# Side-chain replacements in a minibinder against a molybdopterin dinucleotide-binding domain

The target is a molybdopterin dinucleotide-binding domain-containing protein from Candidatus Altarchaeales.

Target sequence: MRMKLITARTLKQGMAMEESKISQTYQNICATGFLNEKDIAKSDMKEGELIKAKTAYGEVVVKCSKGVIDEGNLLIPMGPWANIIIGGNTNGTGMPDFKGIDVRISKTDEKILDVKEIIQKLKEK

Starting minibinder: HYSREEVIRFLKRIRREGDFSPGQRQIIQEMIIDLQNGDIRNAEENFYRLLDGPINFDILEIFEVLLEFFD

Modelled complex:
């Protein structure tokens, strides 16, 4: 499924995290792909299922979620998971996050990388 | 493996010397204060929030040094 990738800082990224699961809470907030409900309905994906997002720069697994976003766009919150699939990850003092990159998404059985794993992957680029 | 005191000294140095966004510099300062006060949980929350912006070599260095400290 062809989409345009958007990255942005979300409201949840500024909120207090749950005490007992800080790393998991951060992962749940940032390892999420937001899609318009109509785009989800056109696919074999369901809200809560894992999707693989592929760009020219790499691939990442995130959770599919409904979002308030125009059709044809995938939003991944600004963070380590989005950084895997955008250019300039290790040098990023960051252009604005809305320059749409072509991204392909598909349902997957692969797992979301945890914080330690995603950081290690970023260092390898 | 770093002590809390060693982590505070590292954060003070890298905050001064590193290339960070204004938000990231403020978060690093908050981490220093949290650790000085013994608030390890709040320091850990702020540690992950550093990833909410640009991820450069200085951010990766903080994670390389501190990840096991919070583990």
């Amino acid at each position: 499924m062809r989409m345009k990738l958007i990255t942005a800082r979300t409201l949840k990224q500024g909120m207090a995290m749950e005490e007992s699961k800080i790393s998991q809470t951060y992962q749940n907030i940032c390892a999420t792909g937001f899609l318009n409900e109509k785009d989800i309905a056109k696919s074999d994906m369901k809200e809560g299922e894992l999707i693989k997002a592929k760009t020219a720069y790499g691939e990442v697994v995130v959770k599919c979620s409904k979002g308030v976003i125009d059709e044809g766009n995938l939003l991944i919150p600004m963070g380590p998971w989005a950084n895997i699939i955008i250019g300039g990850n290790t040098n990023g003092t960051g252009m604005p996050d809305f320059k749409g990159i072509d991204v392909r998404i598909s349902k997957t059985d692969e797992k979301i990388l945890d914080v330690k794993e995603i950081i290690q992957k970023l260092k390898e680029k | 493996h770093y002590s809390r005191e060693e982590v505070i000294r590292f954060l003070k140095r890298i905050r001064r010397e590193g290339d960070f966004s204004p938000g990231q510099r403020q978060i690093i300062q908050e981490m220093i204060i949290d650790l000085q006060n013994g608030d390890i949980r709040n320091a850990e929350e702020n540690f992950y929030r550093l990833l909410d912006g640009p991820i450069n070599f200085d951010i990766l260095e903080i994670f390389e040094v501190l990840l096991e400290f919070f583990d």

Every structure and outcome here is a computational prediction, and no binding has been measured.

## 1. E45I/F57D

In the starting binder, E45 on helix 3 lies against target M17 and I22, while F57 on helix 4 only grazes target N91. With both replaced, predicted affinity increases, and this becomes the working design. I45 keeps the same partners, and D57 makes no lasting contact. Isoleucine plausibly suits these nonpolar neighbours better than a carboxylate does, though either replacement could be responsible.

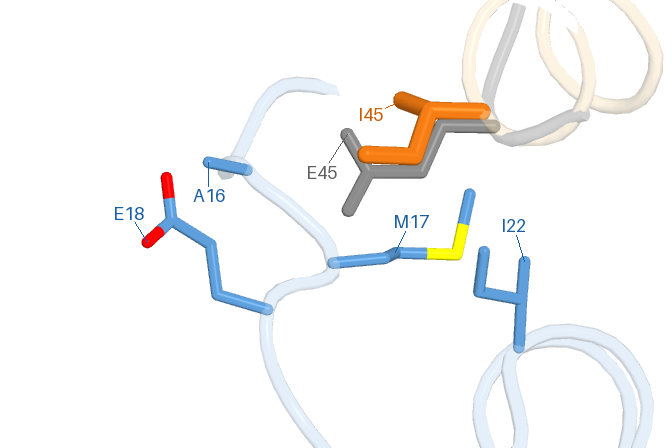
E45I beside target M17 and I22, with the old side chain gray, the new one orange and target residues blue. Each close-up shows one of several predicted models, with close polar atoms joined by dashes; the text goes by what most predictions agree on, which may be fewer bonds.

## 2. E44W/Y48W

Both of these helix 3 residues touch target I22, and Y48 also reaches target S23, Y26 and V115. The double tryptophan brings a large predicted loss and is dropped. The binder can no longer be placed reliably, so there are no new contacts to interpret. Excess bulk at either position is a reasonable guess.

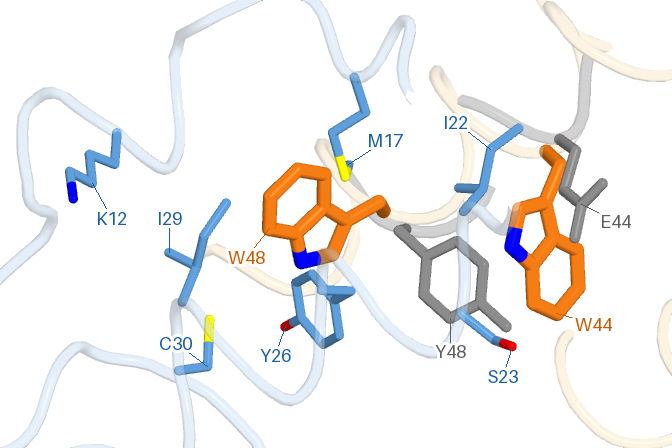
E44W/Y48W laid onto the working design's pose, near target I22, S23 and Y26.

## 3. D52M/E64D

D52, on binder helix 3, forms a salt bridge with target R9 and a hydrogen bond to target Q13. E64, on helix 4, pairs with target K123. Predicted binding is weaker, and the working design stands. M52 contacts target Q13 and Y26, while D64 retains its salt bridge, which makes the lost charge at 52 the likelier cause.

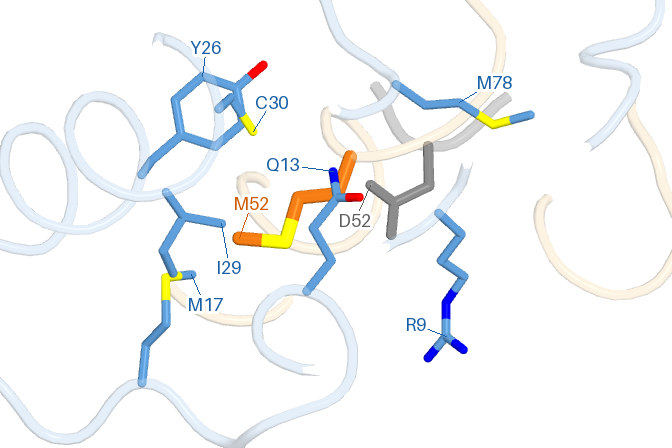
D52M among target R9, Q13 and Y26.

## 4. D52L

Here the aspartate that engages target R9 and Q13 is replaced on its own. Computed binding goes down, so D52 stays. Leucine rests against target Q13 and Y26, and the backbone of binder L51 gains a hydrogen bond to that tyrosine. Apparently these contacts do not repay the loss of the carboxylate.

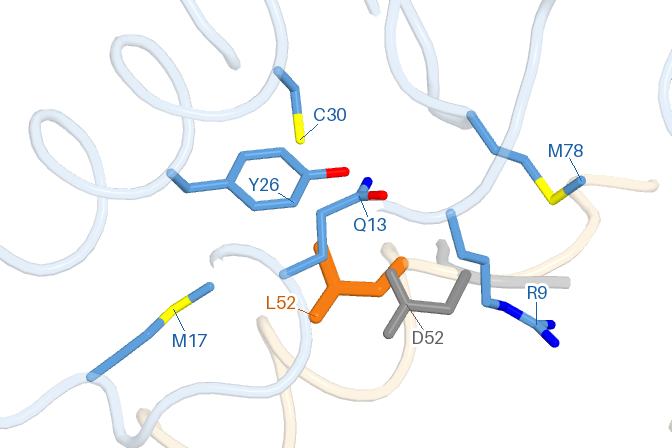
D52L with target R9, Q13 and Y26.

## 5. D52L/F63W

The same leucine is combined with a replacement of F63, which touches target I119 from helix 4. The pair is expected to hurt and is not kept. W63 spreads across target Y26, P80, I119 and L122, but L52 again lacks the salt bridge to target R9. The broader aromatic contact seems unable to compensate.

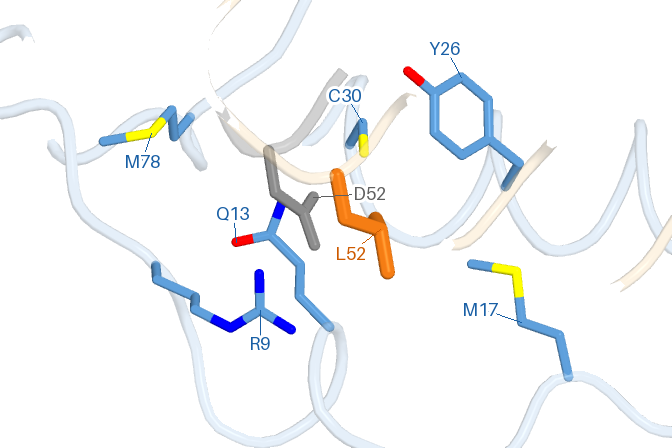
D52L near target Q13, M17 and Y26.

## 6. F63A/L67S

Two large side chains on helix 4 shrink: F63, against target I119, and L67, against target K116. The result is a predicted gain, and both replacements enter the working design.

A63 and S67 keep those partners. Elsewhere, binder D52 gains a hydrogen bond to target Y26, and binder E64 and D71 settle against target K123 and K116, although binder I55 and L60 lose some nonpolar contacts. Smaller side chains may let the helix sit more favourably against the lysines.

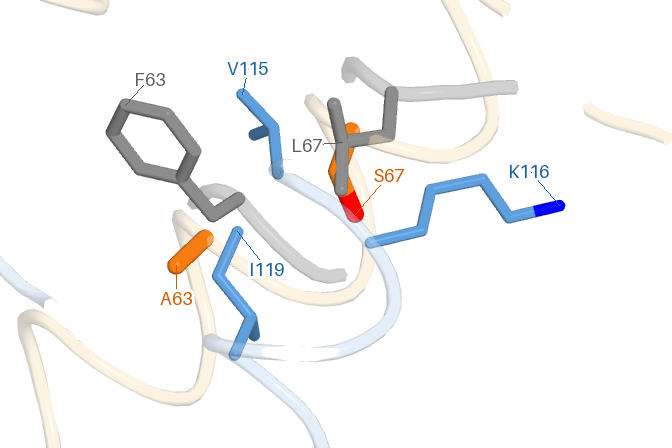
F63A/L67S facing target V115, K116 and I119.

## 7. G23E

G23, on binder helix 2, has no persistent contact with the target. Predicted binding is stronger with glutamate, which is carried forward.

E23 forms a salt bridge with target R9, while binder D52 lets go of target R9 and Q13. Along helix 3, R41 now hydrogen bonds to the backbone of target A16, and I45 reaches target M15 and A16. The likely benefit is that helix 2 supplies a charge partner for the arginine, allowing helix 3 to adjust.

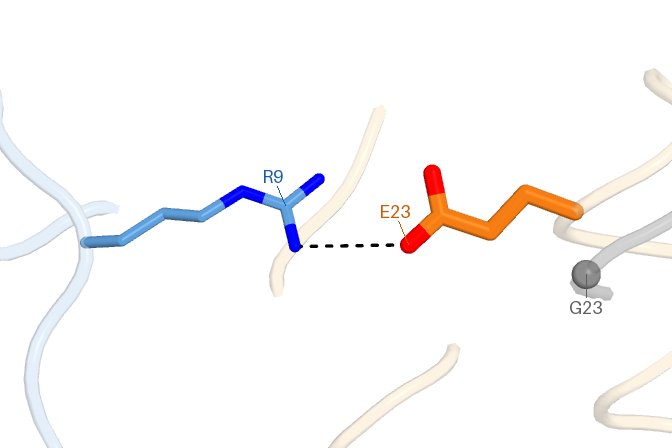
G23E and target R9.

## 8. E44I

Binder E44 leans on target I22. Isoleucine here makes predicted affinity decrease sharply, so the glutamate stays. I44 still touches the same residue, but binder I45 loses target M15 and A16, and binder R41 moves its hydrogen bond to the backbone of target M17. The branched side chain may disturb the seating of helix 3, or the charge may matter. A nonpolar neighbour does not always call for a nonpolar replacement.

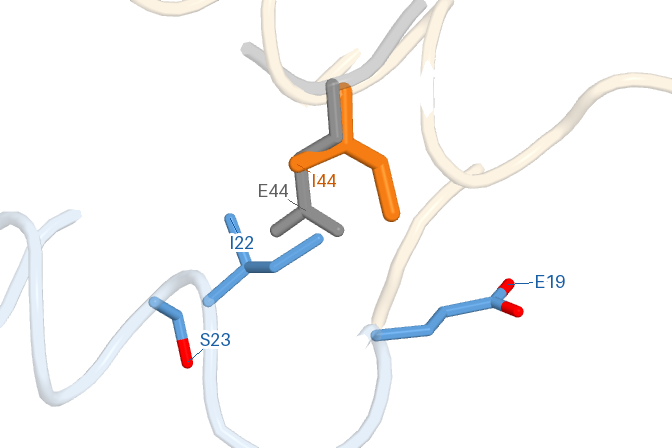
E44I beside target E19, I22 and S23.

## 9. R41W

Binder R41 donates a hydrogen bond to the backbone of target A16 and lies along target I22. Computed binding is essentially unchanged with tryptophan, and the working design keeps arginine. W41 covers both target residues without the hydrogen bond, suggesting that surface contact can stand in for it.

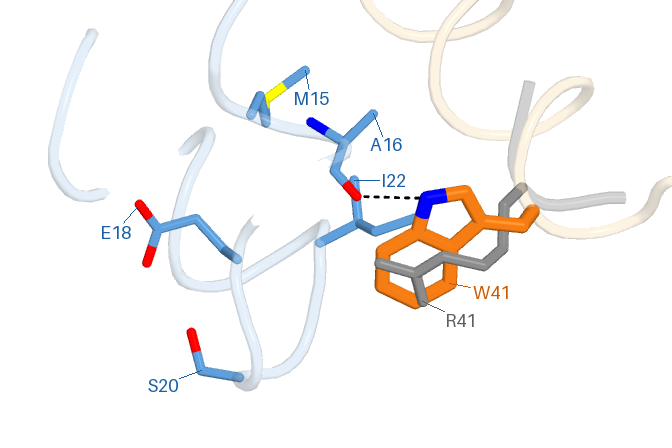
R41W near target A16 and I22.

## 10. M31I/S67L

M31, on helix 2, makes no regular target contact, and S67 only brushes target K116 and I119. Predicted affinity holds about level, and neither replacement is adopted. I31 remains off the interface, while L67 meets target V115, K116 and I119. The extra contact brings no evident benefit. This hints that F63A mattered more in design 6, although M31I clouds the comparison.

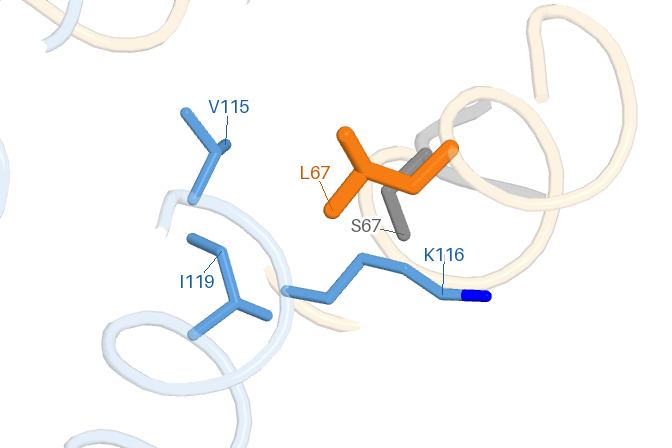
S67L opposite target V115, K116 and I119.

## 11. F47V/G53S

F47 on helix 3 and G53 in the following loop make only glancing contact, with target I119 and N83 respectively. Computed binding goes down steeply, and the pair is discarded. V47 has no stable target partner, S53 skims target R9, and binder I45 loses target M15 and A16. Direct contacts explain little here. The phenylalanine may support the binder's core, or the glycine may permit a turn that serine strains.

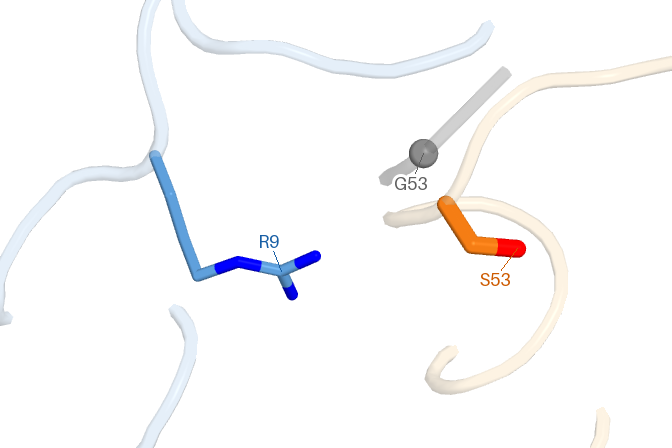
G53S and target R9.

## 12. D52M

In the working design, D52 now forms a salt bridge with target K12 and both touches and hydrogen bonds to target Y26. Methionine causes a large predicted loss and is rejected. It reaches target Q13, Y26, I29 and C30 but reproduces neither polar interaction. The site appears to value those interactions above added contact area.

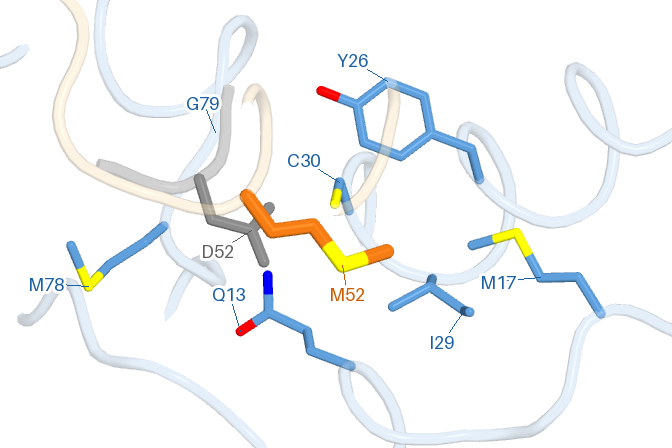
D52M among target Q13, Y26, I29 and C30.

## 13. E44W/N56S

Binder E44 rests on target I22, whereas N56, in the loop before helix 4, has no settled target partner. Predicted binding is much weaker, leaving the working design as it is. W44 touches target I22 and S23, S56 stays clear, and binder I45 loses target A16. Together with design 8, this points toward a preference for glutamate at 44, though N56S may share the cost.

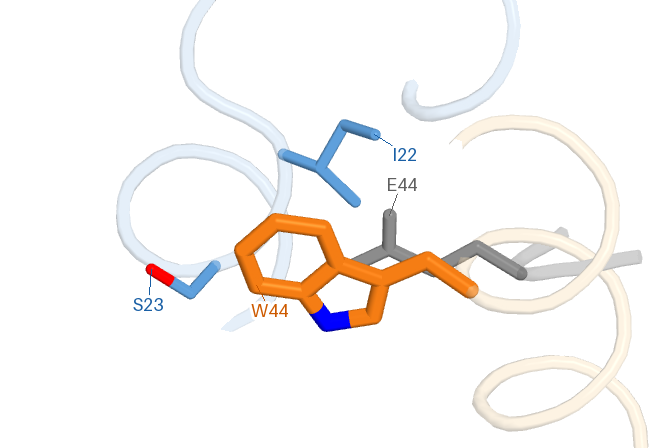
E44W beside target I22 and S23.

## 14. D52L/E64D

These replacements alter the binder aspartate that holds target K12 and Y26 and shorten the glutamate paired with target K123. They are expected to hurt considerably and are left behind. D64 preserves its salt bridge, while L52 offers only nonpolar contact with target Q13 and Y26. Binder R41 and I45 also lose target A16. Position 52 is again the probable source.

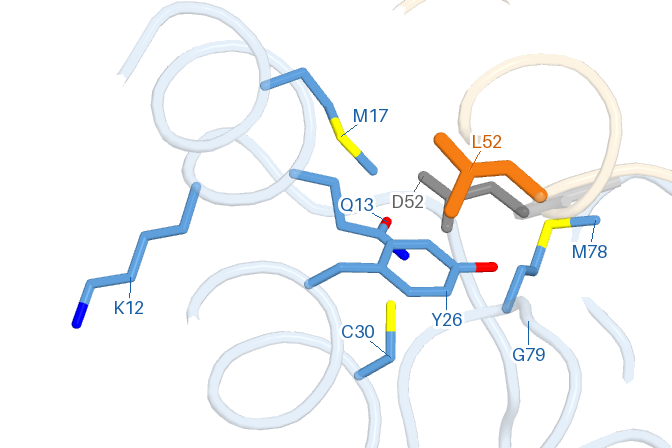
D52L with target K12, Q13 and Y26.

## 15. D52V/A63S

Valine takes the place of binder D52, the partner of target K12 and Y26, and A63 gains a hydroxyl beside target I119. Predicted affinity decreases greatly, so neither is retained. S63 keeps its contact, but V52 touches only target Q13. Losing the salt bridge and hydrogen bond probably dominates, although the serine's effect cannot be separated.

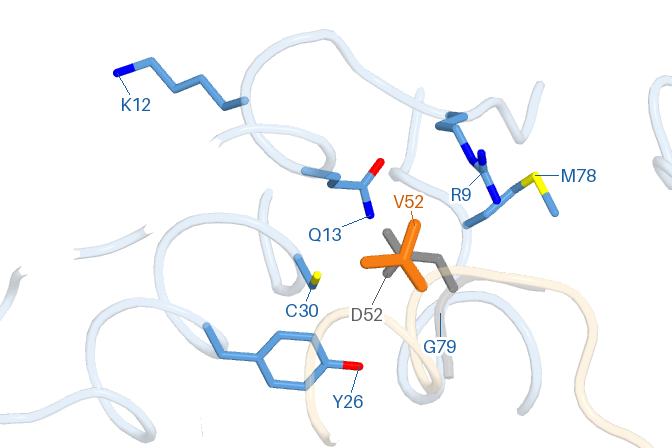
D52V near target K12, Q13 and Y26.

## 16. E23L

Binder E23 is paired with target R9. With leucine, computed binding goes down, and E23 remains in the working design. L23 finds no lasting contact, binder D52 returns to target R9 and Q13, and binder I45 releases target M15 and A16. This largely reverses design 7, supporting the idea that its benefit comes from the charge more than from simply removing a glycine from a helix.

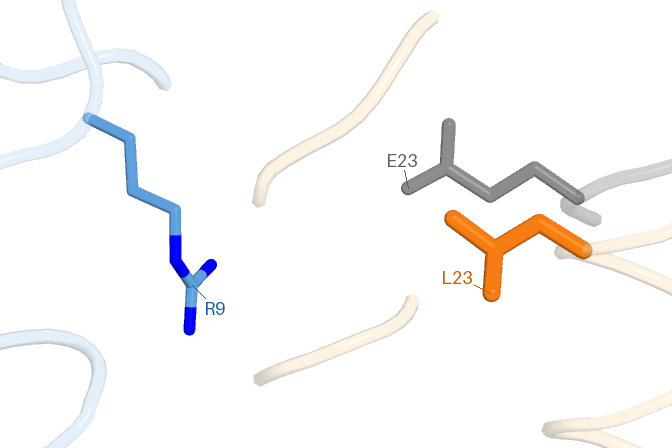
E23L and target R9.

## 17. D19N

D19 sits in a binder loop without a consistent target contact. Changing the acid to an amide leaves predicted binding about the same, and it is not carried forward. N19 is equally unengaged, so the charge here seems to matter little.

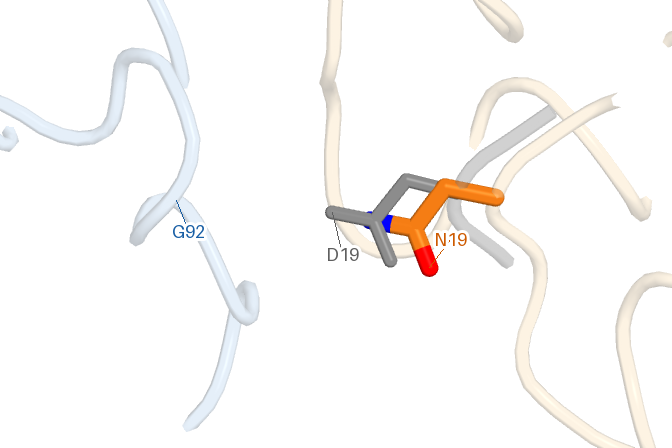
D19N and target G92.

## 18. D52A

Alanine removes the binder carboxylate that engages target K12 and Y26. The predicted loss is large, and D52 is retained. A52 touches only target L11, and helix 3 loses its contacts with target M15 and A16. Since a small side chain also fares poorly, crowding alone is unlikely to explain the results with leucine and methionine.

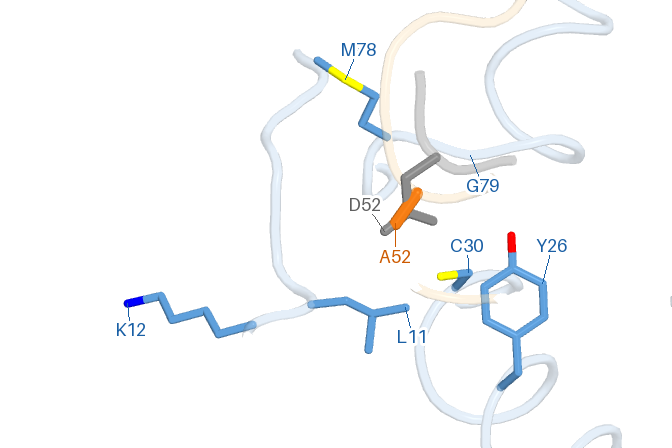
D52A among target L11, K12 and Y26.

## 19. R41F/D52N

Binder R41 contacts target A16 and I22, while D52 engages target K12 and Y26. Predicted binding is weaker, and the working design is unchanged.

F41 keeps only the contact with target I22. N52 preserves the hydrogen bond to target Y26 but lacks the salt bridge. That partial mimicry may explain why the loss is milder than with nonpolar residues at 52 in this background, though the contribution of R41F is not isolated.

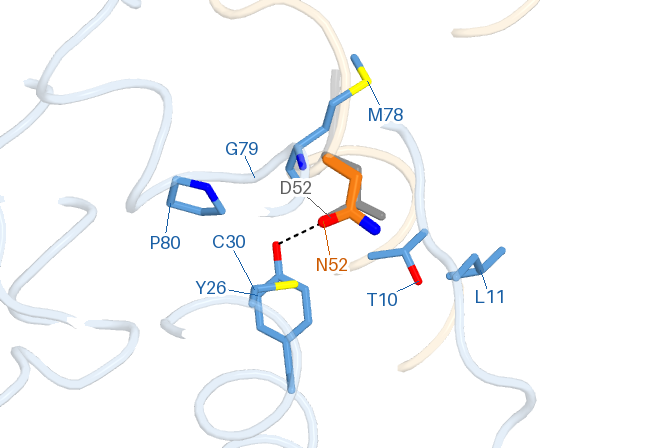
D52N near target L11, Y26 and P80.

## The best design and what the target wants

The best of the series is design 7, which carries G23E/E45I/F57D/F63A/L67S and has much stronger predicted binding than the start, with a confidently modelled interface.

Final sequence: HYSREEVIRFLKRIRREGDFSPEQRQIIQEMIIDLQNGDIRNAEINFYRLLDGPINDDILEIAEVLSEFFD

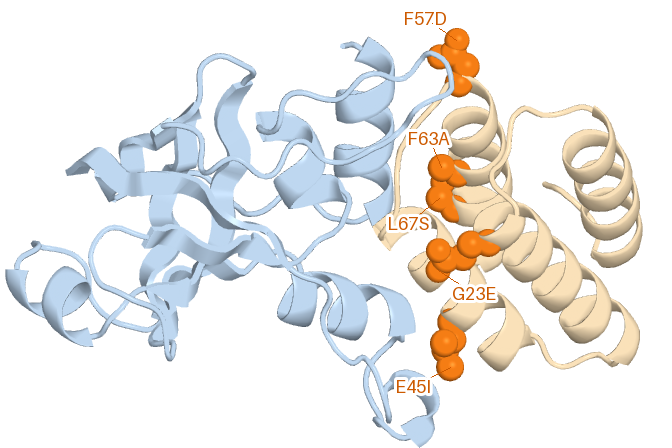
The whole final complex, with the target pale blue, the binder pale orange and side chains that differ from the start as orange spheres.

The predictions favor acidic binder residues opposite the target's basic loop: E23 for target R9, and D52 for target K12 and the nearby Y26. Every design that replaces D52 loses predicted affinity, even when its nonpolar contacts broaden.

On helix 3, the favored arrangement surrounds target I22 with binder R41, E44, I45 and Y48, while Y48 and L51 cover target Y26. Position 41 tolerates tryptophan, and isoleucine appears to suit 45, although it is tested only alongside F57D. On helix 4, the predictions favor small A63 and S67 as a pair, with leucine apparently acceptable at 67. Binder L60 meets target L122 and K123, and the acids E64, E68 and D71 pair with target K123 or K116.

The models argue against removing the charge at binder 23 or 52, putting large hydrophobic residues at 44, and combining F47V with G53S, which is costly despite how little those positions touch the target.